Nanobody variants against a charged helical site on an Aquificota CARD domain-containing protein

The site on this CARD domain-containing protein from Aquificota posed a mixed chemical problem. Its helices set leucine, isoleucine and methionine among glutamates and lysines, so a binder had to cover nonpolar surface while accommodating the charges beside it. All structures and binding effects described here were computed, not measured.

Target sequence: MLRDENLKALAREKFHHFKTLEKKHQELDDIIDKMEKKRVLTPQEEVELEKLKKERLRLRDEMLLLMKKAKEESEK

Starting nanobody: EVQLVESGGGLVQPGRSLTLSCAASGFTFSFYSMGWYRQAPGKQRELVAAIGYVSTNYADSVKGRFTISRDNAKNSIYLQMNSLRPEDTALYYCAARDFGAEELYWGQGTQVTVSS

Predicted starting complex, target first:
Amino acid sequence: MLRDENLKALAREKFHHFKTLEKKHQELDDIIDKMEKKRVLTPQEEVELEKLKKERLRLRDEMLLLMKKAKEESEK
Amino acid sequence: EVQLVESGGGLVQPGRSLTLSCAASGFTFSFYSMGWYRQAPGKQRELVAAIGYVSTNYADSVKGRFTISRDNAKNSIYLQMNSLRPEDTALYYCAARDFGAEELYWGQGTQVTVSS
Repeated sequence: MLRDENLKALAREKFHHFKTLEKKHQELDDIIDKMEKKRVLTPQEEVELEKLKKERLRLRDEMLLLMKKAKEESEK
Repeated sequence: EVQLVESGGGLVQPGRSLTLSCAASGFTFSFYSMGWYRQAPGKQRELVAAIGYVSTNYADSVKGRFTISRDNAKNSIYLQMNSLRPEDTALYYCAARDFGAEELYWGQGTQVTVSS
């Protein structure tokens, strides 16, 4: 569902904040990738990484909800 | 080119408050963790407070008195220092690190002196 570029485009049109969610999701994804490539993380960095992954999941779920709503509106 | 410019240091009496600022440029601010370090004469530089994307961390000696904050729109971090003590006297440095890197970039420092 999150890979559907047409549905993302529709959600951007219907929900003004969808672009902001996409930007934040991409930033979190980039940061998580950077941190996972490090050989050793400090305990503080491990806590940060865990929190980032939880926030990424929350953003993904919100984006999927808006995409579902956008699809339902377009099918009416 | 990375630049970190601290400001807000000065001479204050014990028990008073002070706010430090650090303006950053030359990098994508949201991809960096930021922090404040301090160094008193004859001592090693020590972490005071750090702020990542979602989390903060404080040295035990400043917990409850100091608050770090971050404004990504202004490319800045701040350190609110309350209930200052003579042992807080030090040169305070702003520091920045890309989340994927180990090397810190440093500012020039701003002096905080807590004395009667």

Residues are numbered sequentially along each chain, not by an antibody scheme. Each swap was made in the nanobody and judged against the parent sequence, meaning the best design at that point.

Trial 1. Y53L replaced a CDR2 tyrosine that hydrogen-bonded to target Glu27, lay against Leu28, Ile31 and Leu52, and made a backbone hydrogen bond with Glu48. Predicted affinity showed a large decline from the parent sequence. No reliable pose emerged, so blaming the lost ring and hydroxyl is an inference.

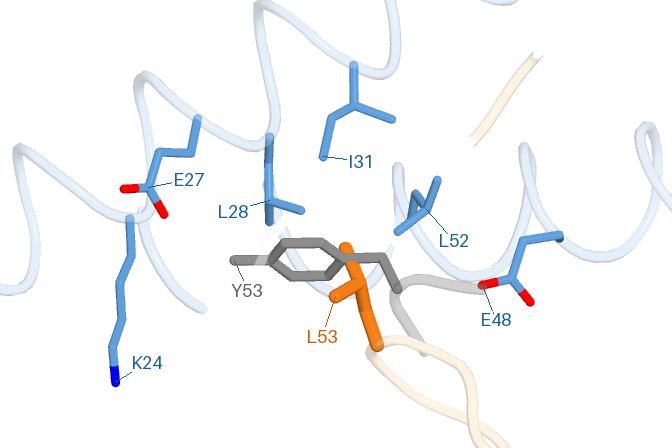
Y53L, with the old side chain gray, the new one orange, and target Glu27, Leu28, Ile31 and Leu52 blue. The close-ups each come from a single predicted structure, whose polar contacts are dashed; the discussion ignores those that don't recur across predictions.

Trial 2. F31Y/A50K/G100L changed CDR1 Phe31, which rested on target Glu27 and Ile31; CDR2 Ala50, which had no lasting contact; and CDR3 Gly100, which grazed target Lys34 and Lys38. The variant's modelled engagement faded sharply. The complex could not be placed with confidence, and no single swap could be blamed.

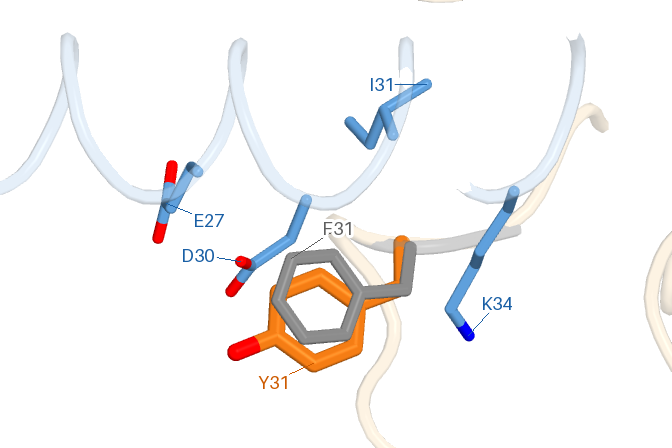
F31Y laid onto the earlier pose, near target Glu27, Asp30, Ile31 and Lys34.

Trial 3. Y53N put a small amide in place of the ring spanning target Leu28, Ile31 and Leu52. Here the swap lowered predicted binding. The pose was uncertain, but asparagine was probably too short and polar to cover that patch.

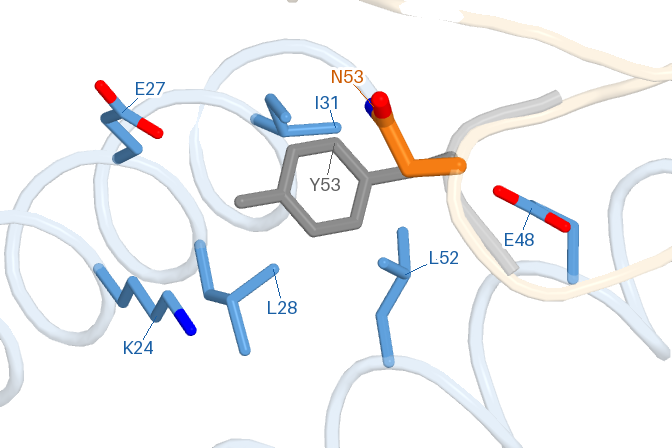
Y53N beside target Glu27, Leu28, Ile31 and Leu52.

Trial 4. V54R replaced a CDR2 valine that touched target Lys51 and Leu52 and had a backbone hydrogen bond with Glu48. Computed affinity fell far below that of the parent sequence. No dependable geometry resulted, though a positive charge beside target Lys51 may have been repelled.

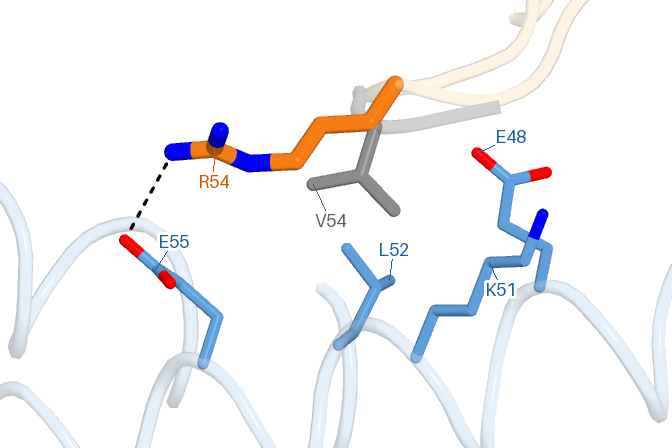
V54R beside target Glu48, Lys51, Leu52 and Glu55.

Trial 5. F31E exchanged the ring lying on target Glu27 and Ile31 for an acid. Engagement was predicted to fade. The new contacts were unresolved, but lost nonpolar cover and repulsion from target Glu27 were plausible causes.

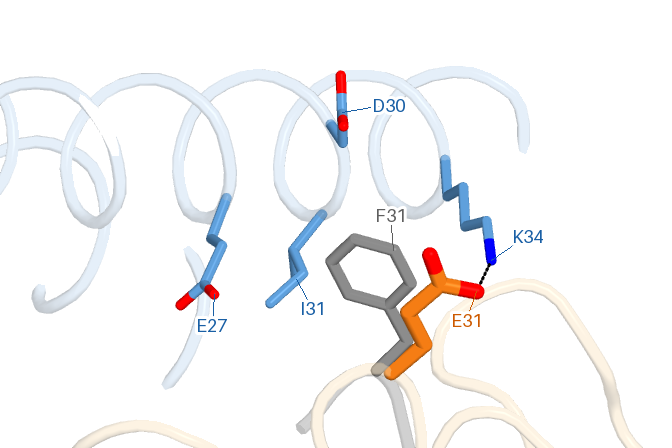
F31E beside target Glu27, Asp30, Ile31 and Lys34.

Trial 6. F31Y, now alone, added a hydroxyl to the same ring over target Glu27 and Ile31. Here the swap raised predicted binding and was carried forward. Tyr31 kept both contacts and also touched and hydrogen-bonded to target Asp30, while binder Ser30 gained a hydrogen bond to target Glu27 and binder Tyr53 settled against that glutamate. The hydroxyl apparently added a polar partner without costing any packing, suggesting that trial 2 suffered from one or both of its other swaps.

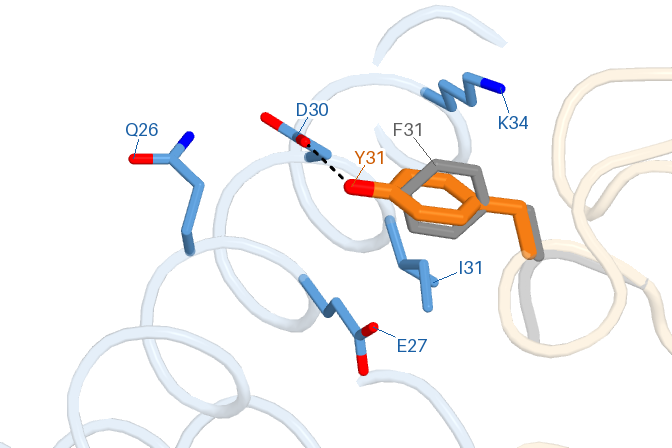
F31Y beside target Glu27, Asp30, Ile31 and Lys34.

Trial 7. V54F enlarged the nonpolar side chain next to target Lys51 and Leu52. Predicted affinity improved greatly, and the swap joined the parent sequence. Phe54 kept those contacts and the backbone bond with target Glu48, and extended to Glu55. Its ring probably covered more of the leucine and the hydrocarbon stems of the charged residues.

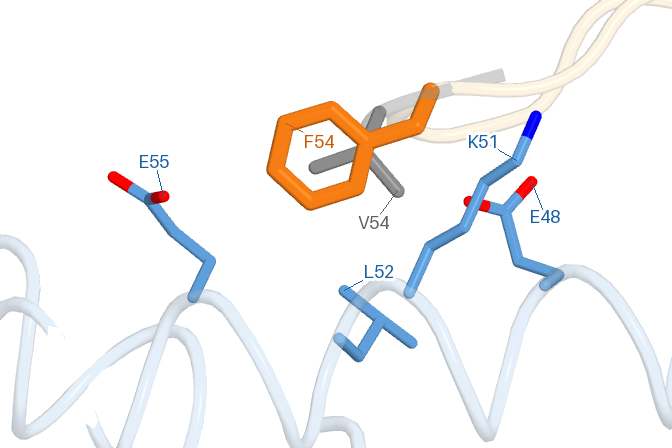
V54F beside target Glu48, Lys51, Leu52 and Glu55.

Trial 8. G52R gave a side chain to a CDR2 glycine that only brushed target Glu48. Modelled engagement weakened. Arg52 leaned on that glutamate without forming a salt bridge, so it may have added bulk with little electrostatic return.

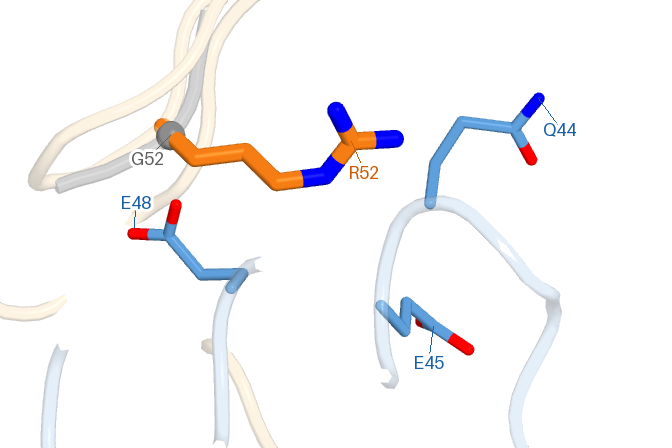
G52R beside target Gln44, Glu45 and Glu48.

Trial 9. F99W enlarged the CDR3 ring seated on target Ile31 and Met35. Here the swap greatly lowered predicted binding. Trp99 retained both contacts and also reached target Glu48, so the contacts did not explain the loss. The larger indole may have fitted awkwardly.

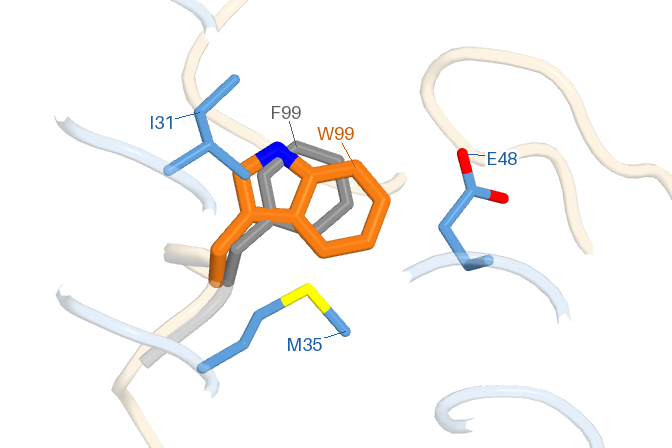
F99W beside target Ile31, Met35 and Glu48.

Trial 10. S55K replaced a CDR2 serine that held target Glu48 through side-chain and backbone hydrogen bonds. Computed affinity declined steeply from the parent sequence. Despite its complementary charge, Lys55 found no stable partner, probably because a long, flexible amine could not reproduce the short hydroxyl's geometry.

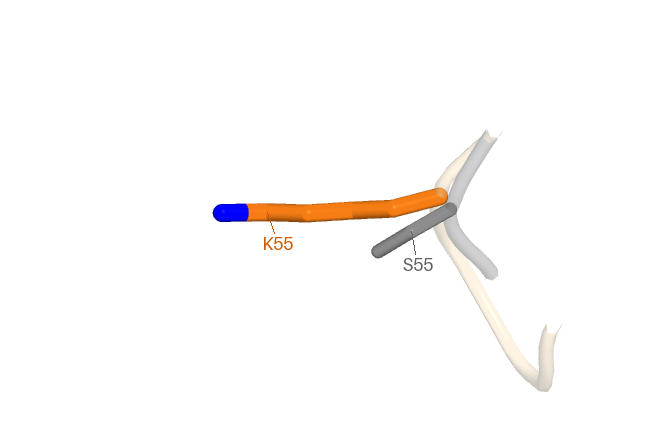
S55K, with the old binder laid onto the new pose.

Trial 11. G100A added a methyl group where CDR3 skimmed target Lys34 and Lys38. Engagement was predicted to fade sharply. Ala100 now pressed on target Lys34, while binder Asp98 lost its packing there, and the backbone hydrogen bond with target Lys38 moved from binder Ala101 to Phe99. The loop may have needed glycine's small size or flexibility.

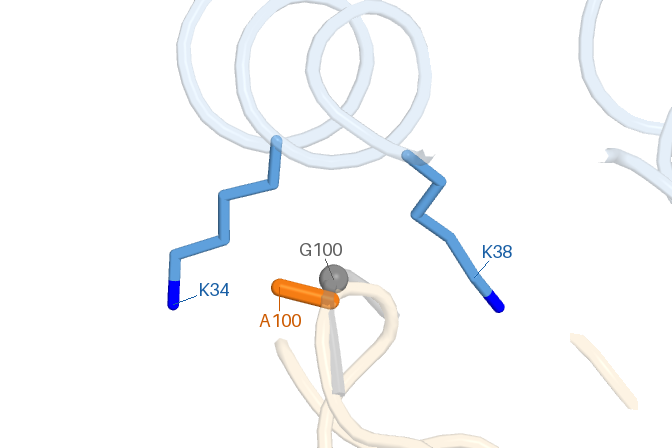
G100A beside target Lys34 and Lys38.

Trial 12. Y53R replaced the tyrosine that hydrogen-bonded to target Glu27 and covered it along with Leu28, Ile31 and Leu52. Here the swap lowered predicted binding. Arg53 formed a salt bridge with target Glu27 and still reached Glu48 and Leu52, but left Leu28 and Ile31. Binder Phe54 picked up target Leu28 and a backbone bond with Lys51, and binder Arg97 regained a starting salt bridge with target Glu45. These gains apparently could not replace the ring's packing.

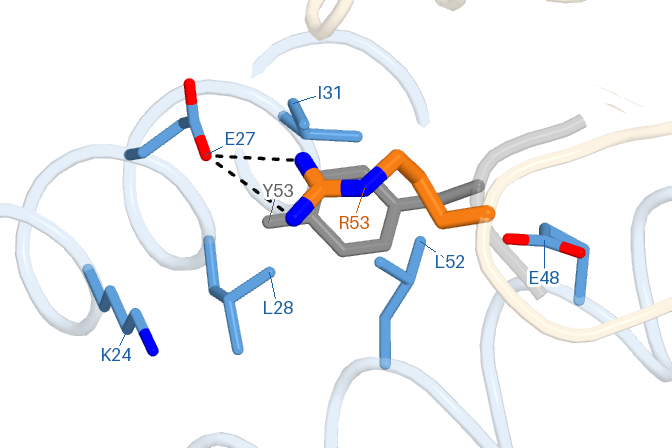
Y53R beside target Glu27, Leu28, Ile31 and Leu52.

Trial 13. Y31D/Y53I/S55T altered Tyr31, on target Glu27, Asp30 and Ile31; Tyr53, on target Glu27 and the nonpolar patch; and Ser55, bonded to target Glu48. Predicted affinity dropped far below that of the parent sequence. Asp31 paired with target Lys34, Ile53 kept only its backbone bond, and binder Ser30 lost its hydrogen bond. Thr55 held target Glu48 and added Gln44 and Val47. Losing both rings probably outweighed the gains, although the swaps were not separated.

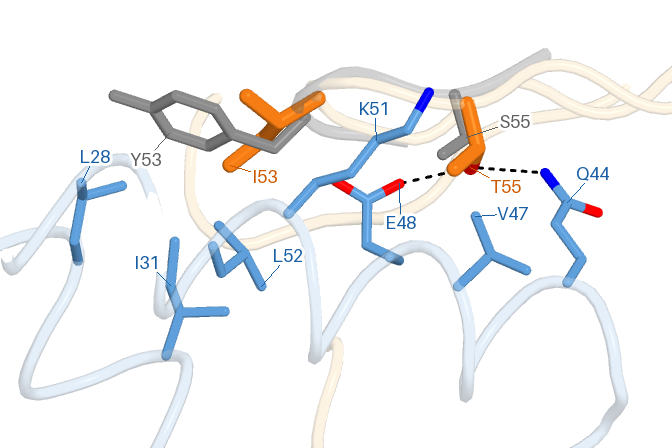
Y53I/S55T beside target Leu28, Ile31, Gln44, Val47, Glu48 and Leu52.

Trial 14. S30N/G52E/D98A changed CDR1 Ser30, hydrogen-bonded to target Glu27; Gly52, just reaching target Glu48; and CDR3 Asp98, salt-bridged to target Lys34. Modelled engagement fell away steeply. Asn30 preserved the hydrogen bond, Glu52 lay against target Glu48, Ala98 made no persistent contact, and binder Ala101 lost its backbone bond with target Lys38. Adjacent acids and the missing salt bridge were both plausible causes.

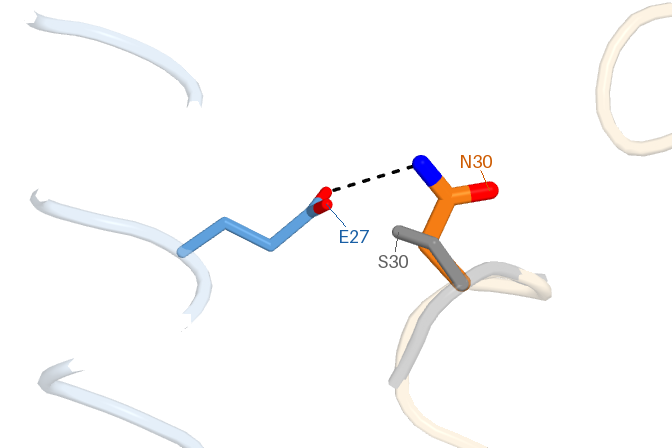
S30N beside target Glu27.

Trial 15. S55T/D98E/F99Y changed the serine bonded to target Glu48, the aspartate paired with target Lys34, and the ring on target Ile31 and Met35. Here the swaps raised predicted binding, and all three were carried forward. Thr55 kept a side-chain hydrogen bond to target Glu48, though not the backbone one, and nestled against Val47, Glu48 and Lys51. Glu98 preserved the salt bridge and Tyr99 the ring contacts, while binder Tyr53 lost its packing on target Glu27. Threonine's extra methyl may have helped, but the credit belonged to the set.

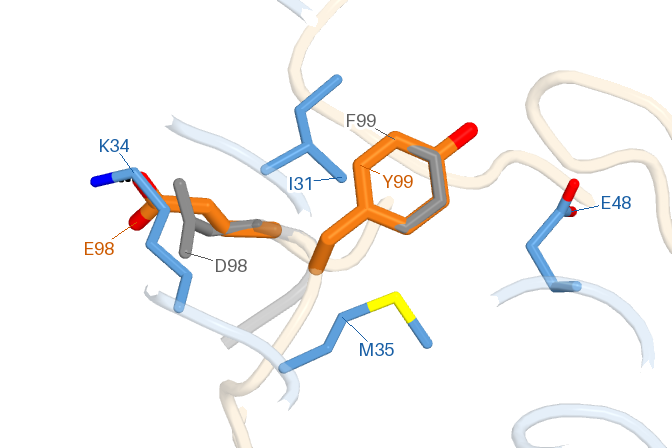
D98E/F99Y beside target Ile31, Lys34, Met35 and Glu48.

Trial 16. Y53L recurred in the updated parent sequence, where Tyr53 touched target Lys24, Leu28, Ile31 and Leu52 and hydrogen-bonded to Glu27. Computed affinity declined. Leu53 retained only target Leu52 and the backbone bond with Glu48. Binder Thr55 and Tyr99 gained hydrogen bonds with that glutamate, but Thr55 left target Lys51. Leucine seemingly lacked both the reach and the polar tip of tyrosine.

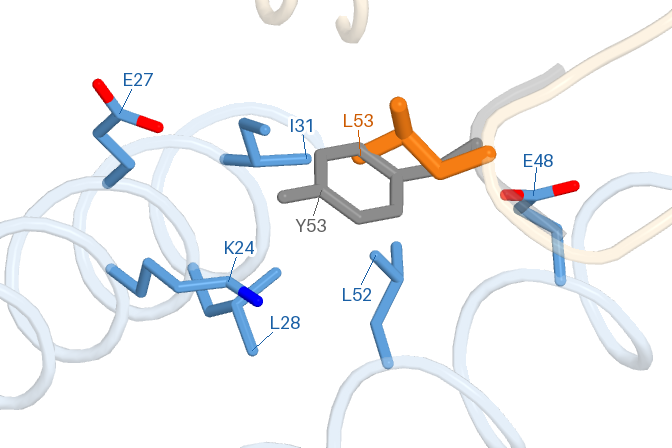
Y53L beside target Lys24, Glu27, Leu28, Ile31 and Leu52.

Trial 17. S30R replaced the serine hydrogen-bonded to target Glu27. Predicted engagement remained about steady, and the parent sequence was kept. Arg30 lay along that glutamate in a salt bridge and binder Thr55 gained a hydrogen bond to target Gln44, while binder Tyr31 lost its packing on target Asp30. The gains and the loss may have cancelled.

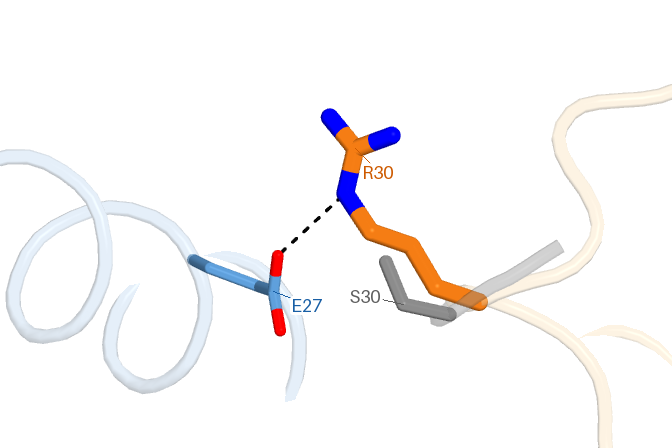
S30R beside target Glu27.

The best design overall came from trial 15. It carried F31Y/V54F/S55T/D98E/F99Y, had a confidently modelled interface, and was predicted to bind far better than the start.

Final nanobody: EVQLVESGGGLVQPGRSLTLSCAASGFTFSYYSMGWYRQAPGKQRELVAAIGYFTTNYADSVKGRFTISRDNAKNSIYLQMNSLRPEDTALYYCAAREYGAEELYWGQGTQVTVSS

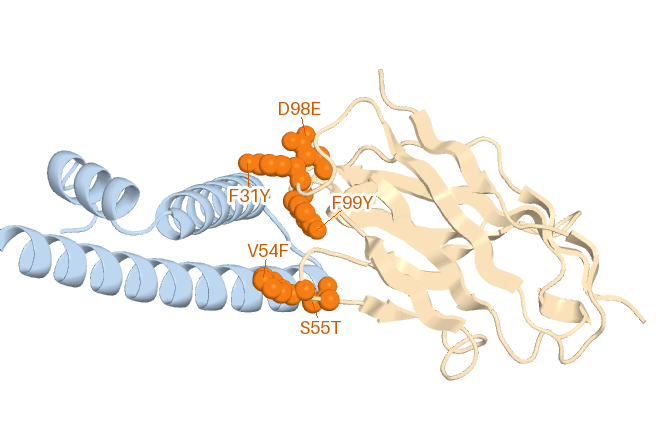
The final complex, with the target pale blue, the binder pale orange, and side chains that differ from the start as orange spheres.

The predictions favored aromatic rings over the target's nonpolar surface, with polar groups meeting its charged rim. On the binder, that meant Tyr53 across target Leu28, Ile31 and Leu52 with a bond to Glu27; Tyr31 reaching target Asp30; Phe54 along target Lys51, Leu52 and Glu55; and tyrosine or phenylalanine at 99 over target Ile31 and Met35. The better designs also had a short hydroxyl side chain at binder position 55 for target Glu48, an acid at 98 for target Lys34, and serine or arginine at 30 for target Glu27.

They disfavored replacing binder Tyr53, adding side chains at Gly52 or Gly100, and placing an acid at 31, arginine at 54, lysine at 55 or tryptophan at 99. Although the site was rich in glutamate, no added positive charge improved predicted binding, and ring packing with short hydroxyl contacts was the better guide.